The target is a type II toxin-antitoxin system RelE/ParE family toxin from Actinomycetes.

Target sequence: MRDYQTVLTAAALRSLRSVPPRVAEPLVAFIFGSLADAPRRRGKPLQRELEGRWSARRGDYRIVYRLDEDTKTMCLLKIDHRADMYRPR

Starting nanobody sequence, numbered sequentially rather than by an antibody scheme: DVQLQASGGGSVQAGGSLRLSCVASQNISSFDFMGWYRQVPGSQRERVALISSVSTYYAGSVEGRFTISRDNAKNSIYLQMNNLKPEDSAVYYCRAWGIGGYWGQGTQVTVSS

Backbone model:
């Protein structure tokens, strides 16, 4: 049915370039596939100073994006590695 | 309020070319993306091309024939339309999107067979 069109920002592209290729391939497939199909269902809205942004998780990575619902466009803002997985308690 | 002024439309024979321009009233680097959309009477606006500082997207029906570009110094984006077809006839609208979304007035493109 209707998919969101994905658009990358410079920060999102830099994030993707820092991901190892073997990890990047399934991450990109998720972003351009399942996430773009249903970004509101696959992610959650962020609050306060990040209000208007959304976040979805895939493996060790968090994808931050915004949605232009008027035109069904998903704008990728950044991709974070969950460094907190390696932090001491 | 952000203002977007689209221009460059007109009439052309099939196979011809046109170049659309869209000038923003503010620095376009502040938007997450900009793009071109088109609409024929009685239909919804359809996405034609999008551009961010690092990526572009084209609708399948225009890929290879249309090129979107941006010039930050002129606060402008452009749409170079080559090998135009009658089905490209529409009102073309510029959009800029960041905190909010903004539309230009539109410019008519008419392609004769």
């Amino acid at each position: 049915m209707r998919d969101y069109q994905t658009v990358l920002t410079a920060a999102a592209l830099r994030s993707l370039r820092s991901v190892p290729p073997r990890v990047a391939e399934p991450l990109v497939a998720f972003i351009f596939g399942s996430l773009a199909d249903a970004p509101r269902r696959r992610g959650k809205p962020l609050q306060r100073e990040l209000e208007g942004r959304w976040s979805a998780r895939r493996g060790d990575y968090r994808i931050v994006y915004r949605l232009d619902e008027d035109t069904k466009t998903m704008c990728l803002l950044k991709i974070d590695h969950r460094a907190d997985m390696y932090r001491p308690r | 309020d952000v203002q977007l002024q689209a221009s460059g439309g007109g009439s052309v024979q099939a196979g011809g070319s046109l170049r659309l321009s869209c000038v923003a009233s503010q620095n376009i680097s502040s938007f997450d993306f900009m793009g071109w959309y088109r609409q024929v009477p009685g239909s919804q606006r359809e996405r034609v091309a999008l551009i961010s500082s690092v990526s572009t997207y084209y609708a399948g029906s225009v890929e290879g024939r249309f090129t979107i570009s941006r010039d930050n110094a002129k606060n402008s984006i452009y749409l170079q339309m080559n090998n135009l077809k009658p089905e490209d006839s529409a009102v073309y609208y510029c959009r800029a999107w960041g905190i909010g979304g903004y539309w230009g007035q539109g410019t008519q493109v008419t392609v004769s067979s």

All structures and binding outcomes described here are computational predictions, and none has been measured.

## Design 1: positions 52, 54 and 99

The starting nanobody, the first template, receives three mutations: S to T at position 52, V to S at position 54 and I to G at position 99. In CDR2, S52 hydrogen-bonds to the backbone of target L8, and V54 lies against target L8, T9, A10 and L13. In CDR3, the I99 backbone hydrogen-bonds to target R66. When these mutations are introduced, predicted binding improves, and this design becomes the template.

T52 keeps the hydrogen bond and adds packing against target V7 and L8. S54 bonds to the target backbone at L8 and A10, while G99 only grazes R66. Binder Y57 gains contact with target V7 and the L8 backbone, to which binder S55 no longer bonds. A closer CDR2 fit along this strand may explain the gain, although this design alone cannot apportion the credit.

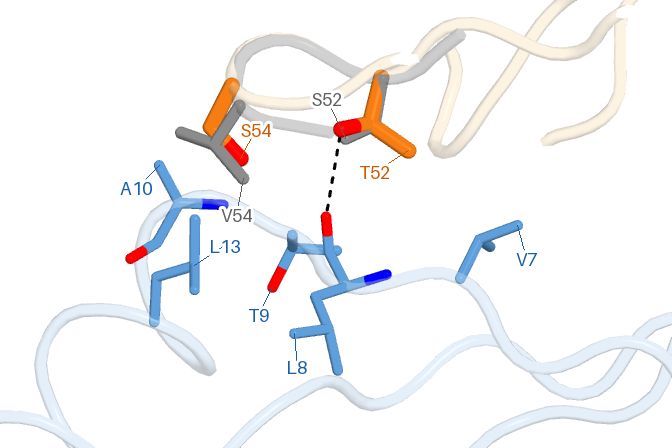
V to S at position 54 and S to T at position 52 beside target V7 to A10 and L13, with old side chains gray, new ones orange and target residues blue. The close-ups each come from a single predicted structure, whose polar contacts are dashed; a bond that most other predictions lack is treated as absent in the text.

## Design 2: position 97

The mutation is W to F at position 97, where the CDR3 tryptophan rests on target R66, L67 and D68. Computational scoring places the variant above the template, so F97 is carried forward.

F97 covers the same residues. Binder R95 now packs against target D70 and W103 hydrogen-bonds to it, while binder G98 loses its backbone bond to R66. The smaller ring may let its neighbors settle closer to the D70 loop.

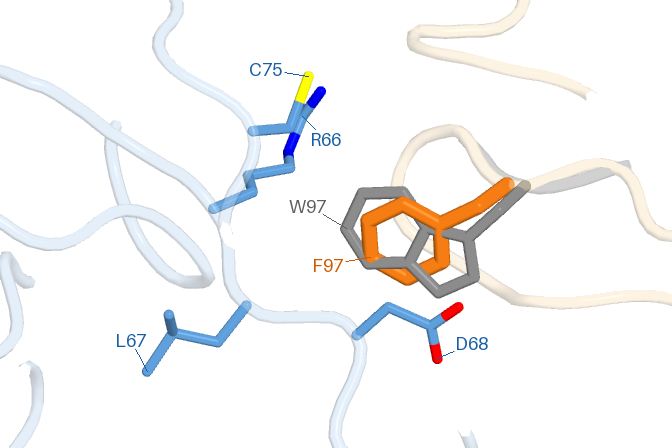
W to F at position 97, with target R66, L67, D68 and C75.

## Design 3: positions 52, 54 and 97

The mutations are T to H at position 52, S to G at position 54 and F to W at position 97. T52 and S54 engage the target from V7 to A10, and F97 covers target R66 to D68. With all three included, the binder is predicted to fall far short of the template.

No reliable binding mode emerges. Since earlier designs accommodate W97, suspicion falls mainly on CDR2, where histidine may crowd the strand and glycine may loosen the loop.

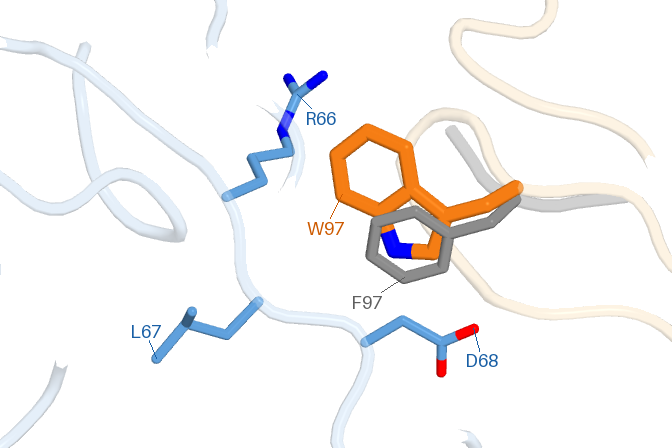
F to W at position 97, overlaid on the earlier design's pose, with target R66, L67 and D68.

## Design 4: positions 55, 97 and 98

This design has S to P at position 55, F to I at position 97 and G to S at position 98. S55 only brushes target L8 and L13, F97 lies on target R66 to D68, and G98 is at the margin of R66. Compared with the template, its predicted binding is judged much worse.

P55 meets target T9 and A10, and the S98 backbone bonds to R66. However, I97 misses L67, and binder F33 trades target V7 and D68 for C75. The new contacts apparently do not offset this disturbed aromatic packing, though no mutation can be singled out.

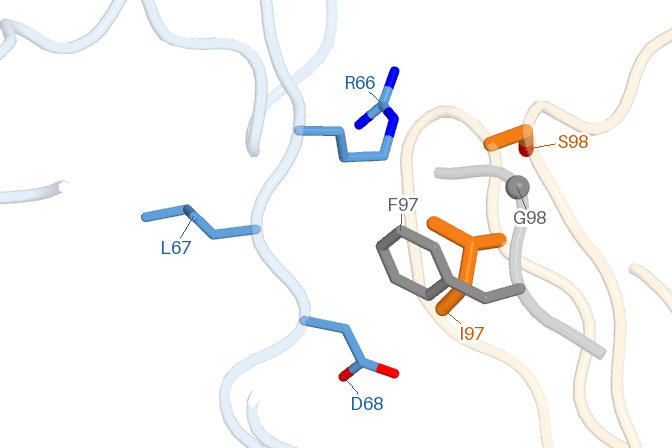
F to I at position 97 and G to S at position 98, with target R66, L67 and D68.

## Design 5: positions 33, 52 and 97

The mutations are F to L at position 33, T to V at position 52 and F to W at position 97. F33, in CDR1, sits against target V7, D68 and T73, T52 against V7 and L8, and F97 against R66 to D68. The combination is expected to lower affinity sharply.

The model cannot place this binder with confidence. Valine has threonine's shape but lacks its hydroxyl, and leucine lacks a flat ring. Either loss could contribute.

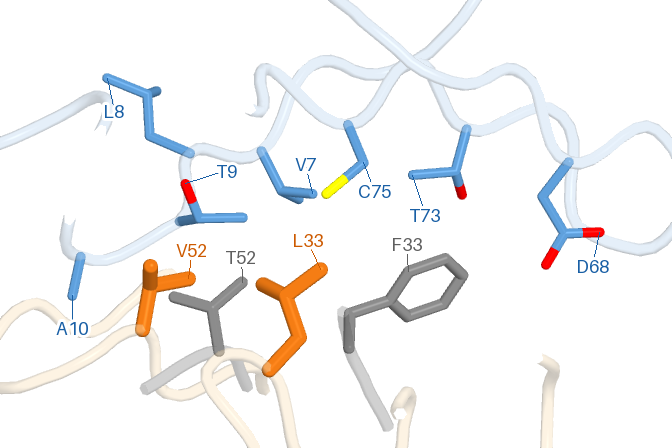
T to V at position 52 and F to L at position 33, with target residues including V7, L8, D68 and T73.

## Design 6: position 98

The mutation is G to E at position 98, where glycine makes only marginal contact with target R66. When it enters the template, predicted binding weakens.

Despite its negative charge, E98 forms no salt bridge with R66, and binder R95 loses its packing against target D70. The contacts explain little, but CDR3 may depend on glycine's backbone freedom here.

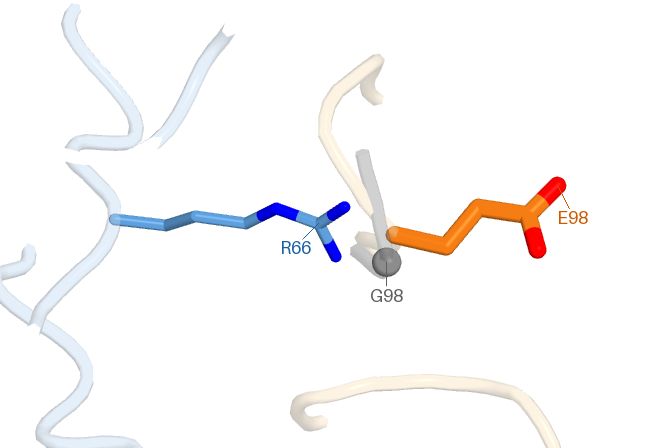
G to E at position 98, with target R66.

## Design 7: position 54

The mutation is S to T at position 54. The serine bonds to the backbone of target L8 and touches A10. Computational scoring puts the variant about level with the template, which retains S54.

T54 still touches A10, but the bond to L8 disappears, as does one from binder S53 to the A10 backbone. These bonds therefore seem dispensable, at least with a small hydroxyl-bearing residue here.

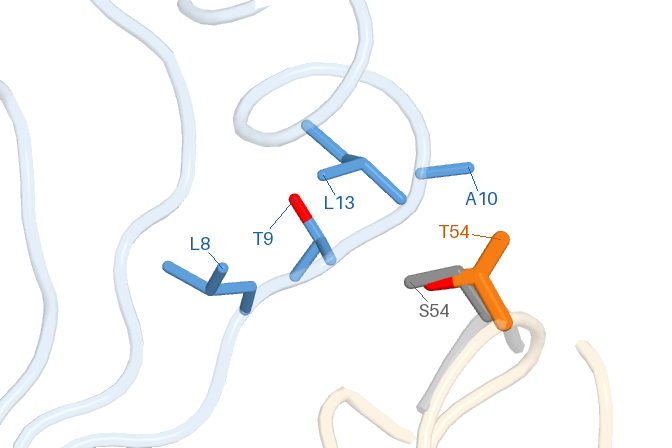
S to T at position 54, with target L8, T9, A10 and L13.

## Design 8: position 52

The mutation is T to S at position 52, restoring the starting residue. T52 packs against target V7 and L8 and bonds to the L8 backbone. As long as serine is included, the binder is predicted to underperform the template by a wide margin.

S52 keeps the hydrogen bond but loses the packing. Binder Y57 leaves V7 and L8 for target Q5, and binder S55 bonds to L8 again, much as in the starting design. Threonine's methyl group thus appears to seat CDR2 on the strand, and probably contributes substantially to the gain in design 1.

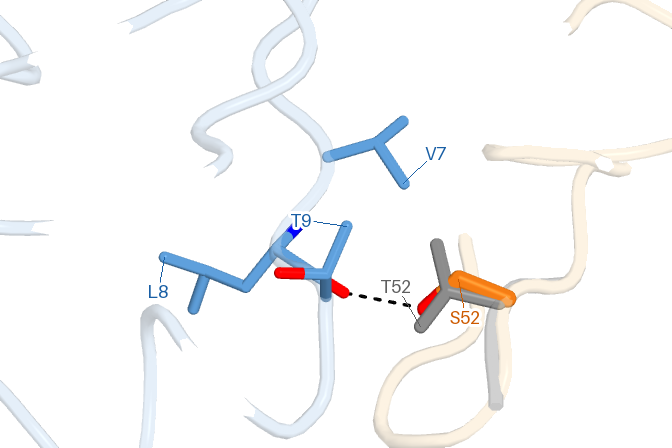
T to S at position 52, with target V7, L8 and T9.

## Design 9: position 32

The mutation is D to S at position 32. This CDR1 aspartate forms a salt bridge with target R66 and touches C75. Assessed against the template, the variant is judged far worse in predicted binding.

No dependable complex is obtained. Serine is short and neutral, so losing the charge pair with R66 is the likely cause.

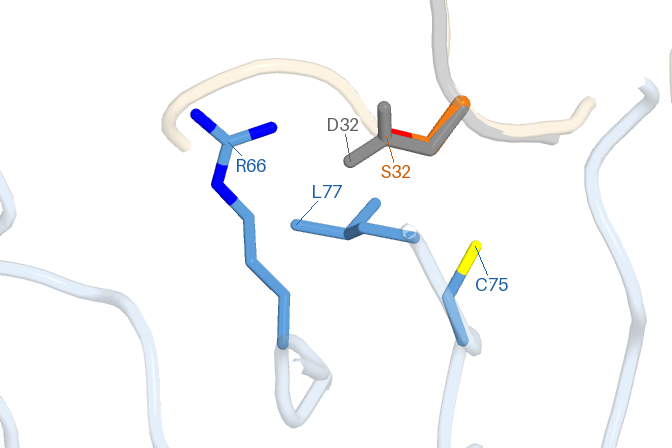
D to S at position 32, overlaid on the earlier design's pose, with target R66, C75 and L77.

## Design 10: positions 54, 57 and 99

This design has S to K at position 54, Y to W at position 57 and G to Y at position 99. S54 and Y57 both bond to the target L8 backbone, Y57 also packs against V7, and G99 grazes target R66. These mutations are expected to reduce affinity greatly.

The binder's placement is uncertain. Every replacement is larger, so crowding is plausible, but its location is unresolved.

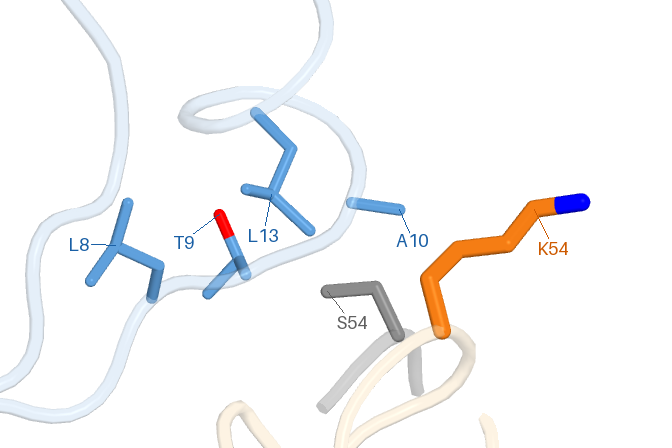
S to K at position 54, with target L8, T9, A10 and L13.

## Design 11: positions 32, 57 and 99

The mutations are D to F at position 32, Y to R at position 57 and G to A at position 99. D32 pairs with target R66, Y57 engages target V7 and L8, and G99 has little contact. When they are introduced together, modelled binding is severely weakened.

No trustworthy pose results. Given design 9, removing the D32 charge may suffice, which leaves the other mutations' effects unknown.

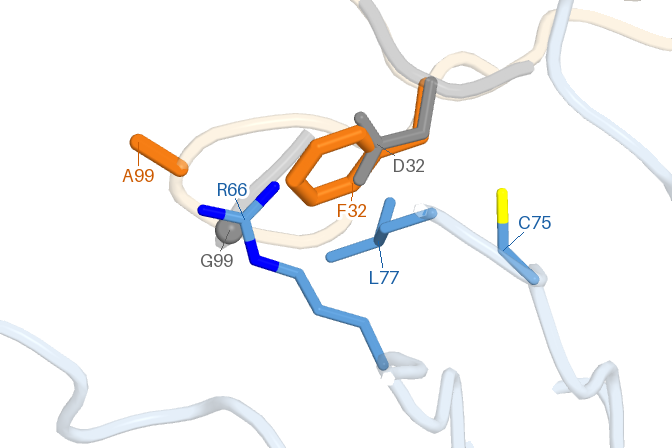
D to F at position 32 and G to A at position 99, overlaid on the earlier design's pose, with target R66, C75 and L77.

## Design 12: positions 53, 57 and 97

The mutations are S to Y at position 53, Y to I at position 57 and F to K at position 97. S53 bonds to the target A10 backbone, Y57 meets target V7 and L8, and F97 covers target R66 to D68. Computational scoring places the variant far below the template.

Its binding mode is unresolved. Isoleucine cannot offer a side-chain hydrogen bond, and lysine puts a positive charge near R66, either of which could be costly.

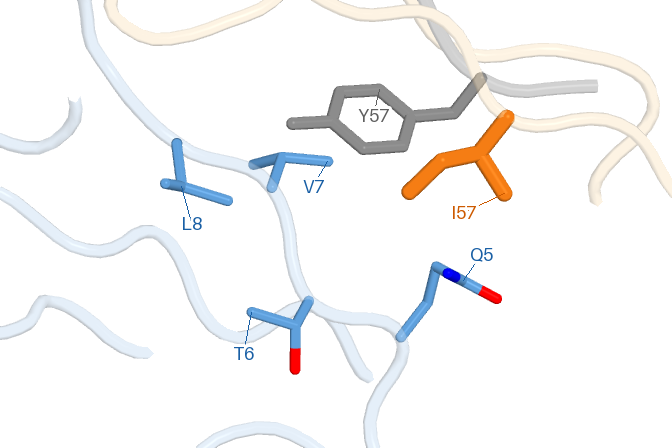
Y to I at position 57, with target Q5, T6, V7 and L8.

## Design 13: position 32

The mutation is D to E at position 32, where aspartate pairs with target R66 and contacts C75. With glutamate included, the binder is predicted to underperform the template.

E32 preserves the salt bridge but packs against R66 and L77 instead of C75. The penalty is milder than with serine, suggesting that charge matters most and that aspartate's shorter reach fits better.

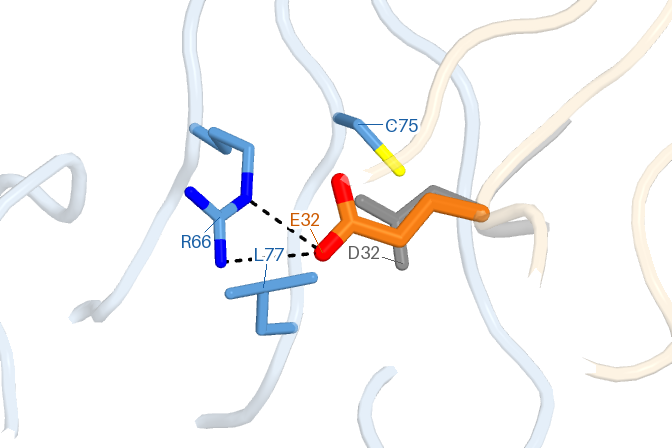
D to E at position 32, with target R66, C75 and L77.

## Design 14: positions 52, 54 and 57

This design has T to Y at position 52, S to W at position 54 and Y to W at position 57. All three original residues bond to the target L8 backbone. Relative to the template, computed binding is judged much poorer.

The prediction settles on no convincing arrangement. These bulky rings probably keep CDR2 from approaching the strand closely enough to form hydrogen bonds.

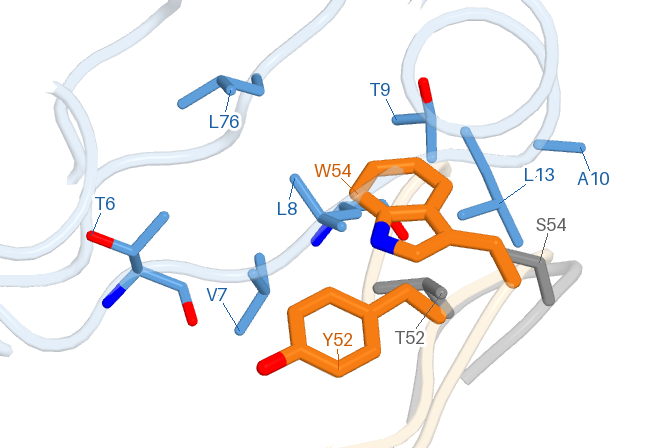
S to W at position 54 and T to Y at position 52, overlaid on the earlier design's pose, with target residues including V7, L8, A10 and L13.

## Design 15: position 33

The mutation is F to D at position 33, whose ring contacts target V7, D68 and T73. It is expected to lower affinity markedly.

No credible complex is modelled. Aspartate removes a hydrophobic surface and would place a negative charge near target D68, and both effects probably contribute.

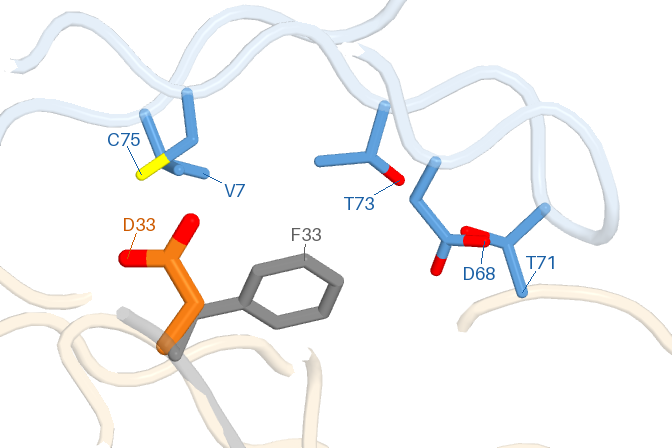
F to D at position 33, overlaid on the earlier design's pose, with target V7, D68, T71, T73 and C75.

## Design 16: positions 52, 53 and 54

The mutations are T to P at position 52, S to Y at position 53 and S to V at position 54. T52 and S54 bond to the target backbone at L8, and S53 at A10. When all three are introduced, predicted binding drops steeply.

P52 and Y53 scarcely reach L8, and V54 touches target L13. Binder F33 and Y57 both lose target V7, and Y57 also loses its bond to L8. CDR2 appears to disengage from the strand, consistent with the importance of T52, though the mutations are not separated.

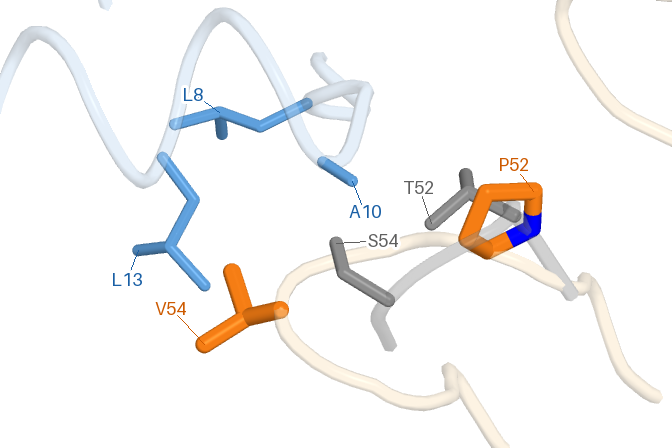
S to V at position 54 and T to P at position 52, with the old binder overlaid on the new pose, beside target L8, A10 and L13.

## Design 17: positions 54, 57 and 95

This design has S to R at position 54, Y to R at position 57 and R to Q at position 95. S54 and Y57 bond to target L8, while R95 forms salt bridges with target D68 and D70 and touches T71. Computational scoring places the variant far behind the template.

The binder has no well-defined pose. Glutamine cannot form salt bridges, and the arginines may suit the uncharged strand poorly, but these effects cannot be distinguished.

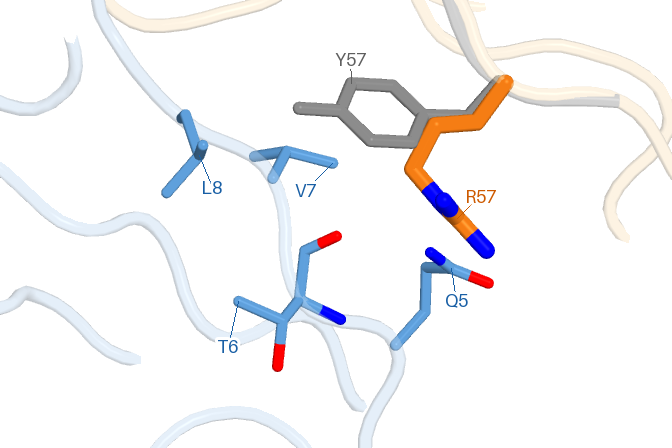
Y to R at position 57, overlaid on the earlier design's pose, with target Q5, T6, V7 and L8.

## Design 18: positions 32, 33 and 97

The mutations are D to I at position 32, F to S at position 33 and F to N at position 97. D32 pairs with target R66, F33 covers target V7, D68 and T73, and F97 covers R66 to D68. Carrying all three, the binder is predicted to trail the template badly.

The complex cannot be modelled with confidence, probably because a salt bridge and two aromatic surfaces are removed at once.

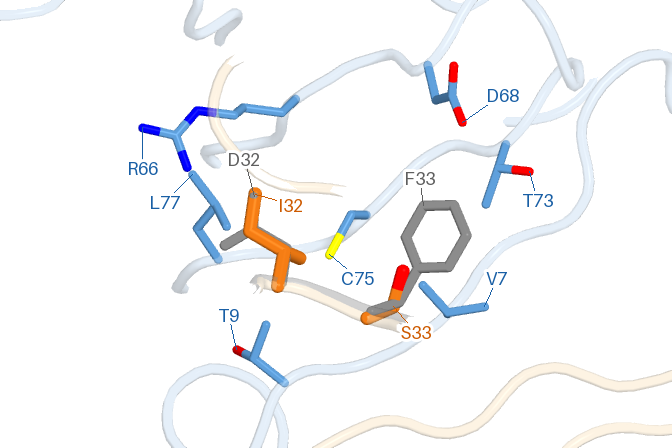
D to I at position 32 and F to S at position 33, overlaid on the earlier design's pose, with target residues including V7, R66, D68 and T73.

## The resulting binder

Design 2 is the best overall, carrying T52, S54, F97 and G99. It has a confidently modelled interface and is predicted to bind far better than the starting nanobody.

Final sequence: DVQLQASGGGSVQAGGSLRLSCVASQNISSFDFMGWYRQVPGSQRERVALITSSSTYYAGSVEGRFTISRDNAKNSIYLQMNNLKPEDSAVYYCRAFGGGGYWGQGTQVTVSS

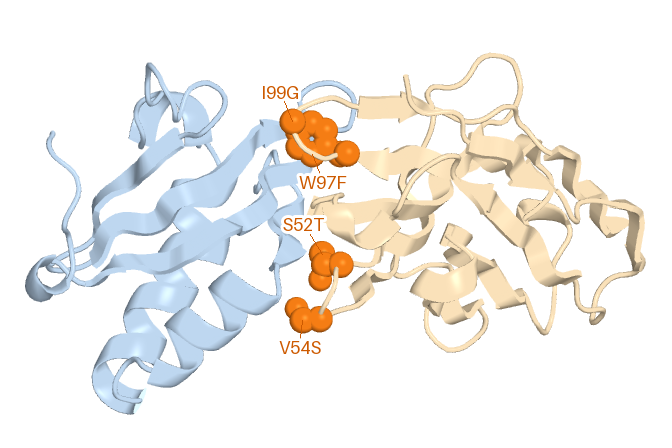
The whole final complex, with the target pale blue, the binder pale orange and side chains that differ from the start as orange spheres.

Along the target strand at V7 and L8, the predictions favor a compact CDR2 that combines packing with hydrogen bonds to the backbone. Binder position 52 needs threonine rather than serine, while position 54 accepts either. Y57 reaches the same strand, although it is never varied alone.

Around target R66 to D70, the predictions favor matched charges and aromatic packing. Binder position 32 needs an acid opposite R66, preferably aspartate. Phenylalanine suits position 33 and is preferred to tryptophan at position 97. R95 pairs with target D68 and D70, and framework residues Y37, R47, L50 and W103 add contacts around target Q5, V7 and T71, but none of these is tested individually.

The predictions argue against removing the charge at binder position 32, introducing aspartate at 33 or glutamate at 98, and losing the threonine methyl group at 52. Bulky replacements in CDR2 also appear best avoided, although that evidence comes only from combined mutations.